Let's begin with a tyrosine. It sits on the target, among isoleucines, and in the starting model three greasy side chains of the binder rest against it. Around that patch the surface turns charged, with lysines and aspartates close together. So each substitution raises a question: does the new side chain suit the greasy middle, the charged surroundings, or neither?

The target is streptogramin A acetyltransferase, a bacterial enzyme that inactivates streptogramin A antibiotics by acetylating them. The binder is a nanobody. Everything here, structures and outcomes alike, is computed; nothing has been measured.

Target sequence: MAVFLVRMNGLIKKIFKKKEIKEVTTEPPFFTKDVYNNLPYIIGDYTYGKPIVLHWGEKANLYIGKFCSIADNVTIFLGGNHRTDWVSTYPFNVLTDFFPEAGEITGHPSTKGDVIIGNDVWIGHGATILSGVKIGDGAVVGAGAVVTKDVLPYEIVAGNPAKHIKMRFNEEQVSKLLDIKWWDWPVDKIKLNVFLLTSSNLENFIENHTQCNSE

Starting binder sequence: QVQLVESGGGLAKPGGSLRLSCVATGTFDELLPMGWYRQAPGKDRELVAEISRGGNINYADSVKGRFTISRDDAKNAVYLQMSDLKSEDTAVYYCNILEIKRKKNGFRWTDYWGQGTRVTVSS

In silico complex, binder last:
């Protein structure tokens, strides 16, 4: 059988009778790691959202860190790259039922490698992430963006292809936040700090926690 | 702990060649992309070439066709063959290797950076 057929990820094949609910629900499975518990993806605690992950047997993995907010209709590609530098973009070597002459050709379709999304990343509604992209801790991907290149920590990108909009904070502040790594704290410490985490008091937050991270 | 040992830099004439090497020493879990970045005086660090665990390669447009990246996972090494060197290639070249360590509640990723090896292209 031709293997070009899109392999639906296990979430799509797990057909549930869905309620039409217009409110946000936290009923299990809510967190992304629980939604994809039978898949080989590595997903950190407290990340929520149900991105559509597409691949066709390429050897690329998906890593998503902790505390990410993934909006509806986000798509992540782990492969599917046709060769635009070959004479044809058509995948003759995948359709060997029809083109057995191509049966030993490799390298098409391809992938640019793993997709790695850090911690505390916000991915807006309808965004698309291409294979091989790394998205740094604290980054923001605008709604409908098509991310074709790596995104720096605490960078905001938007558009198709996604381009730099701004940094959330200056370089010194970003460096300190990356040293603090609040997403790796025990959950009790995070709970004790929610008022600072959900505030604009960045300098106070950094001041309170830089001593703990300088060891 | 983990250290990246870079070598192969130096002085070259326009049109010349150099081969950069980077070997990671220490204990690792998974090494994912490996690559080379460069930084010219007064400029930001920029990607030169990157090679994924699966062998997929990304080159900066300015080096496409002139540079070749490769990796040797048995040696935890990444190499950059630089040909047809130009004065604009003058920079400090940094090797970068990304490690993933799987944890019970997710993963940690660590970017390791070499200390840099200078490449000077002058007539």
């Amino acid at each position: 059988m031709a293997v070009f057929l899109v392999r639906m990820n296990g979430l799509i094949k797990k057909i549930f009778k869905k309620k039409e609910i217009k409110e946000v629900t936290t009923e299990p499975p809510f967190f992304t790691k629980d939604v994809y518990n039978n898949l080989p993806y590595i997903i950190g605690d407290y990340t929520y959202g149900k991105p559509i992950v597409l691949h066709w047997g390429e050897k690329a993995n998906l890593y998503i860190g902790k505390f990410c907010s993934i909006a509806d209709n986000v798509t992540i590609f782990l492969g599917g790259n046709h060769r635009t530098d070959w004479v044809s973009t058509y995948p003759f070597n995948v359709l060997t039922d029809f083109f057995p002459e191509a049966g030993e050709i490799t390298g098409h379709p391809s992938t640019k490698g793993d997709v790695i999304i850090g911690n505390d990343v916000w991915i807006g509604h309808g965004a698309t992430i291409l294979s091989g992209v790394k998205i740094g801790d604290g980054a923001v991907v605008g709604a409908g963006a098509v991310v074709t290149k790596d995104v720096l920590p605490y960078e905001i990108v938007a558009g198709n292809p996604a381009k730099h909009i701004k940094m959330r904070f200056n370089e010194e502040q970003v460096s300190k936040l990356l040293d603090i790594k609040w997403w790796d704290w025990p959950v009790d410490k995070i709970k004790l700090n929610v008022f600072l985490l959900t505030s604009s008091n960045l300098e106070n937050f950094i001041e309170n926690h830089t001593q703990c991270n300088s060891e | 702990q983990v250290q990246l040992v870079e070598s192969g830099g130096g002085l070259a004439k326009p049109g010349g060649s150099l081969r950069l090497s980077c070997v990671a020493t220490g204990t690792f879990d998974e090494l994912l992309p490996m690559g080379w970045y460069r930084q010219a005086p007064g400029k930001d660090r920029e990607l030169v070439a990157e090679i994924s665990r699966g062998g997929n390669i990304n080159y900066a447009d300015s080096v496409k066709g002139r540079f070749t990246i490769s990796r040797d996972d048995a040696k935890n090494a990444v190499y950059l063959q630089m040909s047809d060197l130009k004065s604009e290639d003058t920079a400090v070249y940094y090797c970068n290797i990304l490690e993933i360590k799987r944890k019970k509640n997710g993963f940690r990723w660590t970017d390791y950076w070499g200390q840099g090896t200078r490449v000077t292209v002058s007539s």

Residues are numbered sequentially along each chain, so the binder's numbers follow no antibody scheme.

Our tyrosine is target Tyr63. In the starting model, binder Leu32, Ile100 and Phe107 pack against it, and binder Trp109 lies alongside, over target Ile116 and Ile135. At the charged positions, binder Glu50 pairs with target Lys134, Arg53 with Asp114, and Arg108 with Asp184. This design is our first parent. Each trial changes the current parent, and only a superior variant replaces it.

## Trial 1: Arg53Lys

Arg53 is in the binder's second loop, CDR2, where it forms a salt bridge with target Asp114. The substitution keeps the positive charge on a different side chain. What would you guess?

The variant is superior by the score, and Lys53 enters the parent. Yet the modelled salt bridge is gone, and Lys53 holds no lasting contact. Nearby, binder Asn58 now packs on target Lys112. Retaining a positive charge near Asp114 may help, but the contacts don't explain the gain.

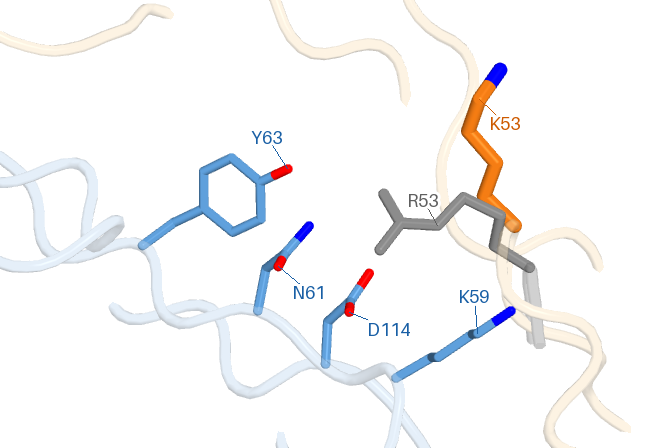
Arg53Lys, with the old side chain in gray, the new one in orange and target residues, including Asp114 and Lys59, in blue. Dashes in these pictures mark polar contacts in a single prediction; a bond that most other predictions lack is treated as absent in the text.

## Trial 2: Asn105Tyr

Asn105, in CDR3, packs on target Asp45, and the two backbones share a hydrogen bond. Tyrosine puts a large aromatic ring in place of a small polar side chain.

By the score, this one is inferior to the parent, so Asn105 stays. Tyr105 keeps both the packing and the backbone bond, so the contacts don't account for the loss. Perhaps the extra bulk is poorly accommodated here.

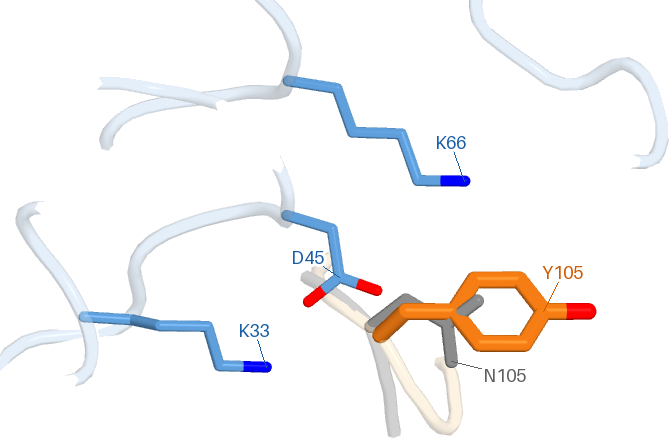
Asn105Tyr, near target Asp45, Lys33 and Lys66.

## Trial 3: Gly54Ala

Back in CDR2, Gly54 makes only marginal contact with target Lys59. Alanine adds a single methyl group.

The score rates the variant superior, and Ala54 joins Lys53 in the parent. Ala54 now packs on Lys59, and binder Leu98 packs on target Lys134 as well. A likely reason is that the methyl group adds a little contact surface without demanding much room.

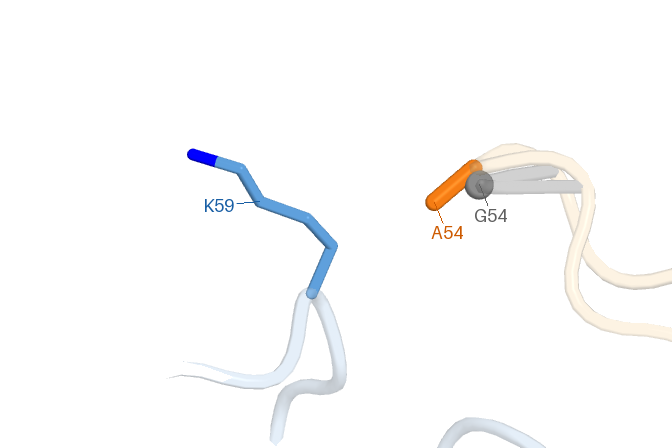
Gly54Ala, beside target Lys59.

## Trial 4: Asn58Tyr

Asn58 is the CDR2 residue that began packing on target Lys112 in the first trial. Here it becomes tyrosine, again a small polar side chain exchanged for a large ring.

Inferior by the score; the parent keeps Asn58. The tyrosine settles on nothing in the target, and a hydrogen bond between binder Tyr37 and target Asp150 disappears too. The ring is probably too large to take over asparagine's place against Lys112.

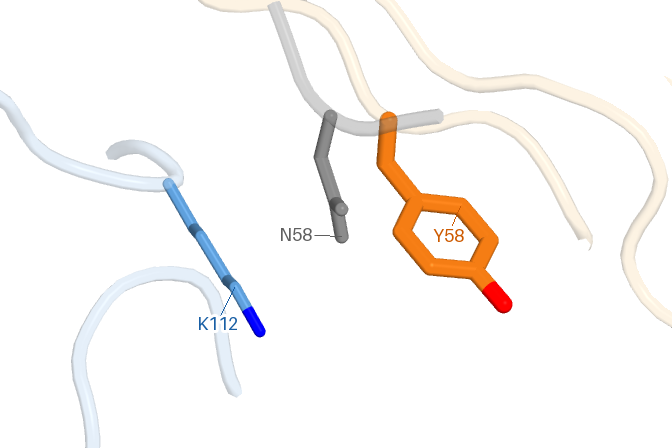
Asn58Tyr, near target Lys112.

## Trial 5: Trp109Asp

Trp109, in CDR3, spreads over target Ile116, Gly118, Ile135, Gly136 and Asp137, and shares a hydrogen bond with Asp137. Aspartate is much smaller and negatively charged.

This variant is far inferior by the score, and Trp109 remains. The prediction doesn't settle on a binding arrangement it can trust, so there are no new contacts to read. Losing the broad aromatic surface, while placing a negative charge near Asp137, is a plausible cause.

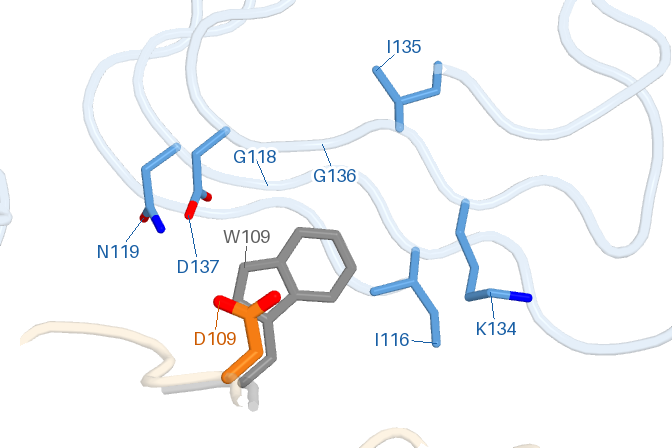
Trp109Asp laid onto the parent's pose, near target Ile116, Ile135 and Asp137.

## Trial 6: Lys104Glu

Lys104, also in CDR3, comes only marginally near target Lys33. The substitution reverses its charge, so two like charges become an opposite pair.

By the score, the variant is about level with the parent, which therefore stands. Glu104 still makes only marginal contact with Lys33. Two hydrogen bonds elsewhere vanish, Tyr37 to target Asp150 and Arg102 to target Tyr63. The side chain is probably too loosely engaged for its charge to matter much.

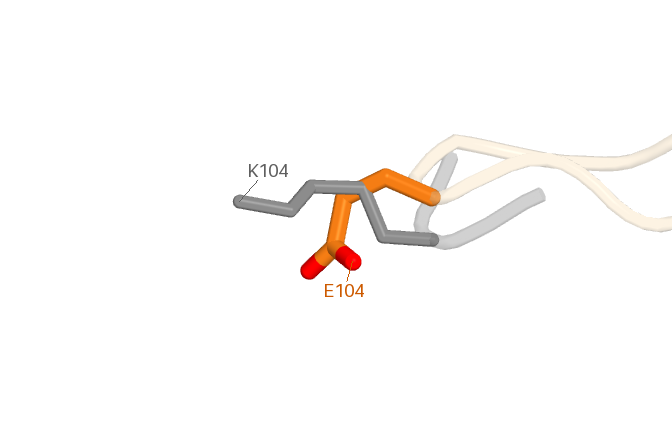
Lys104Glu, with no target residue close enough to be drawn.

## Trial 7: Phe107Met

Now to the greasy middle. Phe107 packs on target Ile42, Tyr63, Ile64, Gly65 and Ile116. Methionine is also greasy, but it is flexible and has no ring.

The result is far inferior by the score, and Phe107 stays. Met107 still reaches Tyr63, Ile64 and Gly65, but loses Ile42 and Ile116. Trp109 also gives up its packing on Asp137. Methionine probably can't replace the broad, rigid face of the phenyl ring.

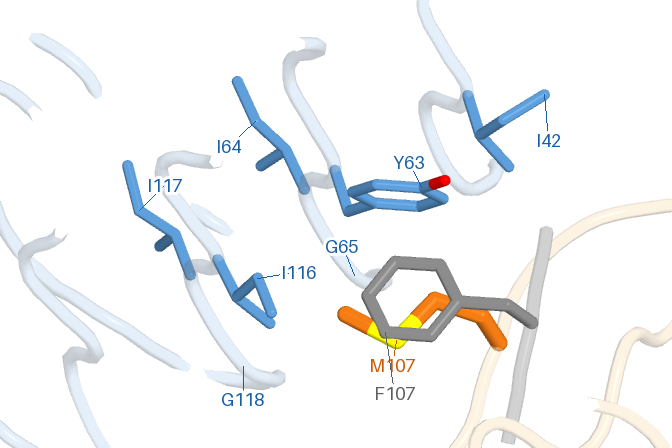
Phe107Met, among target residues including Ile42, Tyr63 and Ile116.

## Trial 8: Trp109Phe

We return to Trp109, which still covers Ile116 through Asp137 on the target and shares its hydrogen bond with Asp137. Phenylalanine is a gentler substitution than aspartate: still aromatic, but smaller and without the polar N–H group.

It, too, is far inferior by the score, and the parent is unchanged. Phe109 packs on Tyr63 instead, abandoning the tryptophan's former contacts, and Leu98 loses Lys134. One ring seems unable to do the work of tryptophan's larger, partly polar pair.

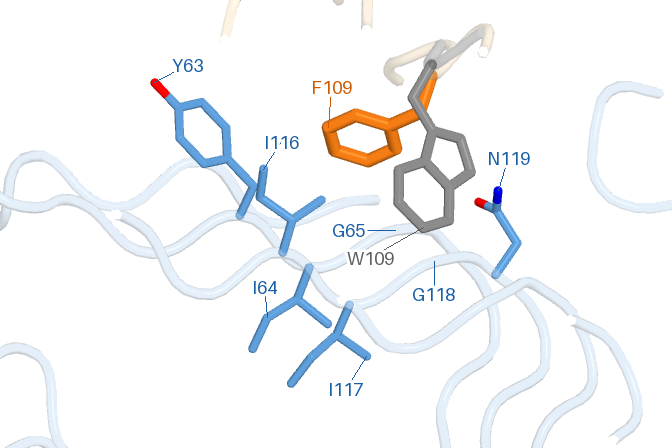
Trp109Phe, near target Tyr63, Ile116 and Gly118.

## Trial 9: Leu31Ile and Asp111Thr

Two substitutions arrive together. Leu31 is in CDR1 and Asp111 lies near the end of CDR3; neither has a lasting contact with the target. One swap keeps a greasy side chain, while the other removes a negative charge.

Together they are superior by the score, and both enter the parent. Still, neither new residue touches the target steadily, and the hydrogen bonds from Tyr37 to Asp150 and from Arg102 to Tyr63 are lost. The contacts offer no explanation, and we can't say which substitution matters.

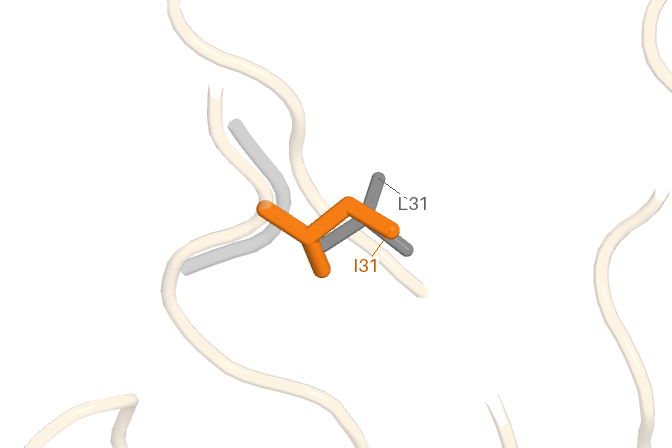
Leu31Ile, with no target residue close enough to be drawn.

## Trial 10: Arg108Ser and Trp109Phe

Another pair, this time between neighbours in CDR3. Arg108 packs on target Asp184 and forms a salt bridge with it; Trp109 has the contacts we know.

The pair is far inferior by the score, so both original residues stay. Ser108 only grazes Asp184, though binder Lys103 picks up a salt bridge there. Phe109 keeps Ile116 and Gly118 but loses Ile135, Gly136 and Asp137. Charge and aromatic surface are both reduced, and this trial can't separate their effects.

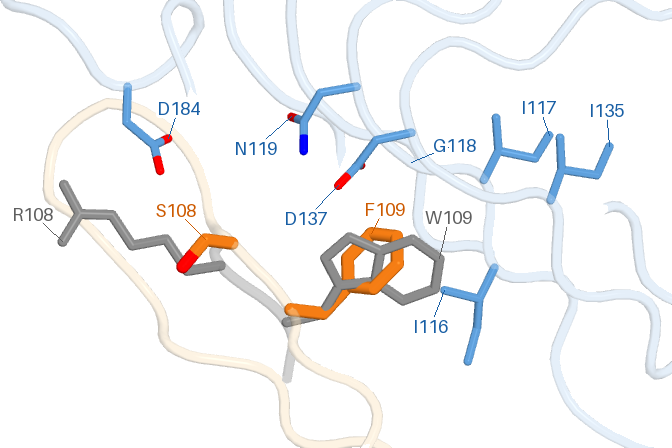
Arg108Ser and Trp109Phe, near target Asp184, Ile116 and Asp137.

## Trial 11: Gly106Ile and Phe107Tyr

Gly106 lightly brushes target Lys33, Ile42, Ile43 and Gly44. Its neighbour Phe107 fills the greasy patch. The first substitution adds a bulky side chain, the second a hydroxyl group.

By the score the pair falls far short, inferior to a parent that keeps both residues. Tyr107 retains only Ile42, while Ile106 grazes Lys66 and Asp184. Asn105 also loses its backbone bond to Asp45. Added bulk at 106 or added polarity at 107 could be responsible; the trial doesn't say which.

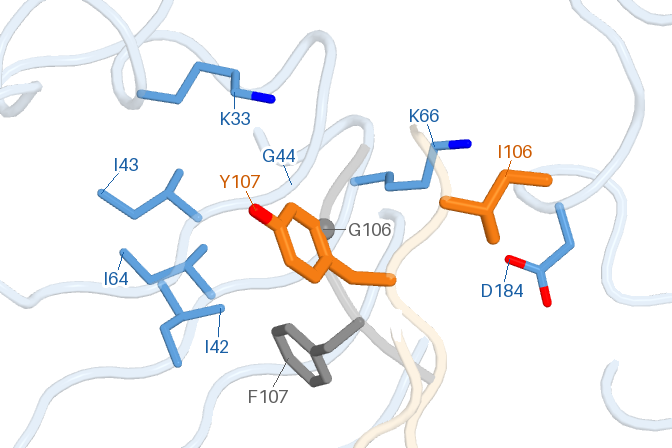
Gly106Ile and Phe107Tyr, near target Ile42, Ile64 and Lys66.

## Trial 12: Trp109Phe

Here is the single substitution again, now in the parent carrying Ile31 and Thr111. Trp109 has the same contacts as before, including the hydrogen bond with Asp137.

Again, far inferior by the score, and Trp109 is retained. Phe109 packs on Tyr63, Ile116, Ile117 and Gly118, but no longer on Ile135, Gly136 or Asp137. So greasy contact alone seems insufficient. The substitution is also damaging without Arg108Ser, whose own effect remains unknown.

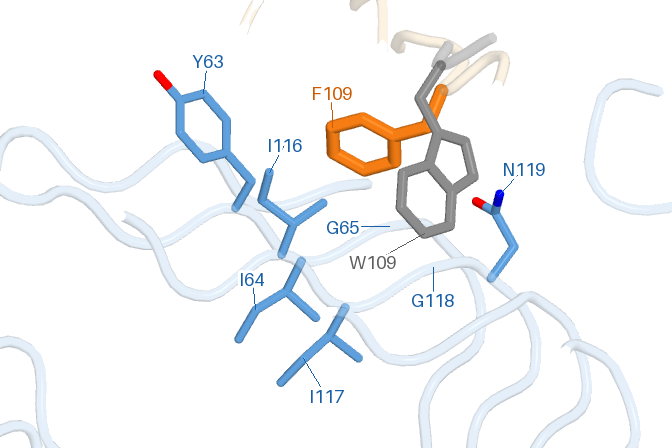
Trp109Phe in the later parent, near target Tyr63, Ile116 and Ile117.

## Trial 13: Leu32Gly

Leu32, in CDR1, packs on target Tyr63. Glycine takes the side chain away altogether.

The score puts this variant far below the parent, clearly inferior, and Leu32 stays. Gly32 has no lasting hold on the target, and Trp109 loses its packing on Asp137. The simplest inference is that Tyr63 loses a greasy partner.

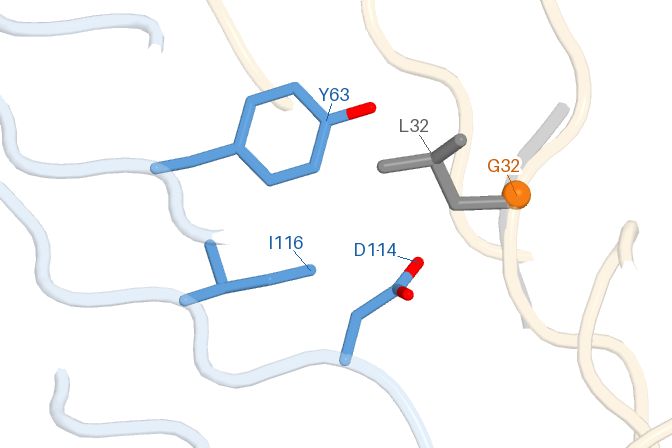
Leu32Gly, near target Tyr63, Ile116 and Asp114.

## Trial 14: Trp109Asn

One more visit to Trp109, with its wide contact surface and its hydrogen bond to Asp137. Asparagine is polar and uncharged, but small.

It is far inferior by the score, and the parent holds. Asn109 merely skims Ile116, Asn119 and Asp137, while Phe107 loses Ile116 and Arg108 its packing on Asp184. Polarity without size does not appear to be enough.

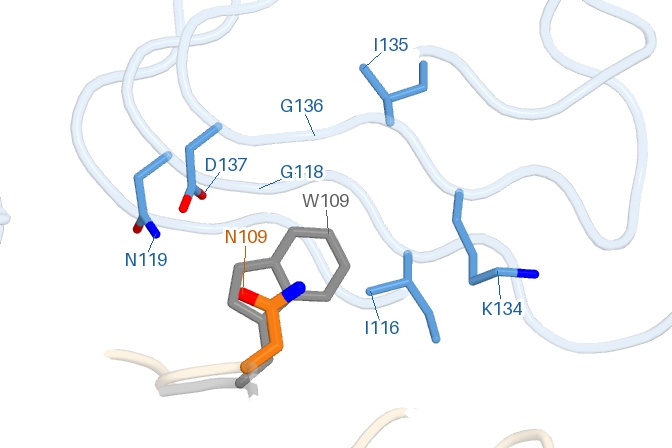
Trp109Asn, near target Ile116, Ile135 and Asp137.

## Trial 15: Leu98Ile

Leu98, in CDR3, packs on target Ile116 and Lys134. Isoleucine has the same size and greasiness, with a different branching.

The two are roughly equal by the score, so Leu98 is kept. Ile98 holds Lys134 but not Ile116, and Trp109 gains Lys134 while losing its hydrogen bond to Asp137. The similar character of the two side chains probably explains the small effect, despite these shifts.

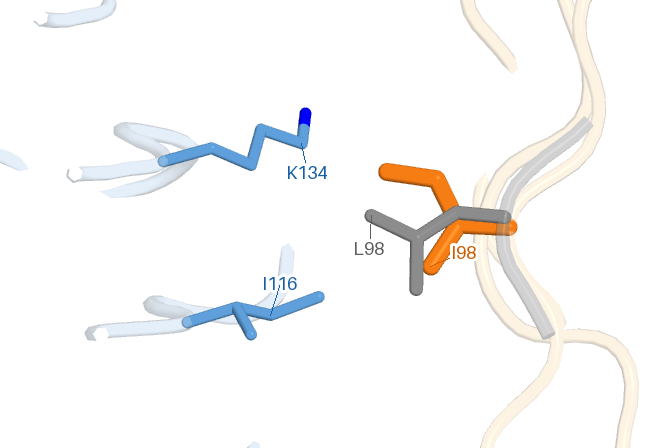
Leu98Ile, near target Ile116 and Lys134.

## What this target wants

The best design is therefore the parent from Trial 9, carrying Leu31Ile, Arg53Lys, Gly54Ala and Asp111Thr. It is far superior by the score to the starting design, and its modelled interface is confident.

Final binder sequence: QVQLVESGGGLAKPGGSLRLSCVATGTFDEILPMGWYRQAPGKDRELVAEISKAGNINYADSVKGRFTISRDDAKNAVYLQMSDLKSEDTAVYYCNILEIKRKKNGFRWTTYWGQGTRVTVSS

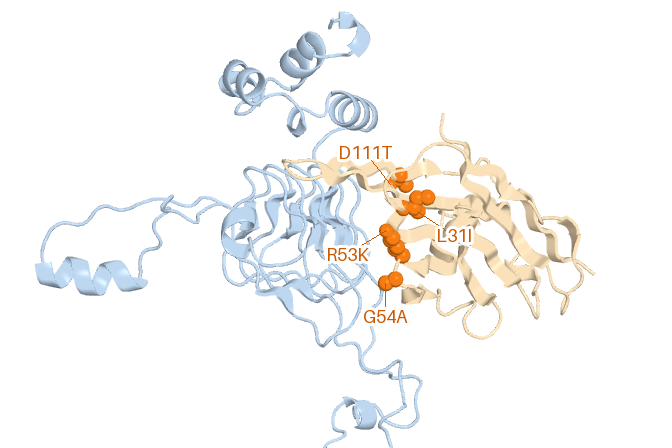
The whole final complex, with the target in pale blue, the binder in pale orange and the side chains that differ from the start as orange spheres.

The predictions favor a greasy, aromatic core around target Tyr63 and Ile116. At 109, keep tryptophan: phenylalanine, aspartate and asparagine all fall far short, which suggests a need for size and some polarity together. At 107, keep phenylalanine; methionine fails alone, while tyrosine was tried only alongside Gly106Ile. At 32, keep a greasy side chain such as leucine, though only glycine was tested against it. Position 98 accepts leucine or isoleucine.

Around this core, small changes fare better than bulky ones. Alanine is favored at 54 and lysine at 53, while tyrosine is best avoided at 58 and 105. Position 104 tolerates either charge. The modelled salt bridges from Glu50 to Lys134 and from Arg108 to Asp184 are sensible to keep, but neither was tested on its own. Finally, Ile31 and Thr111 are worth carrying together, since their separate effects are unknown.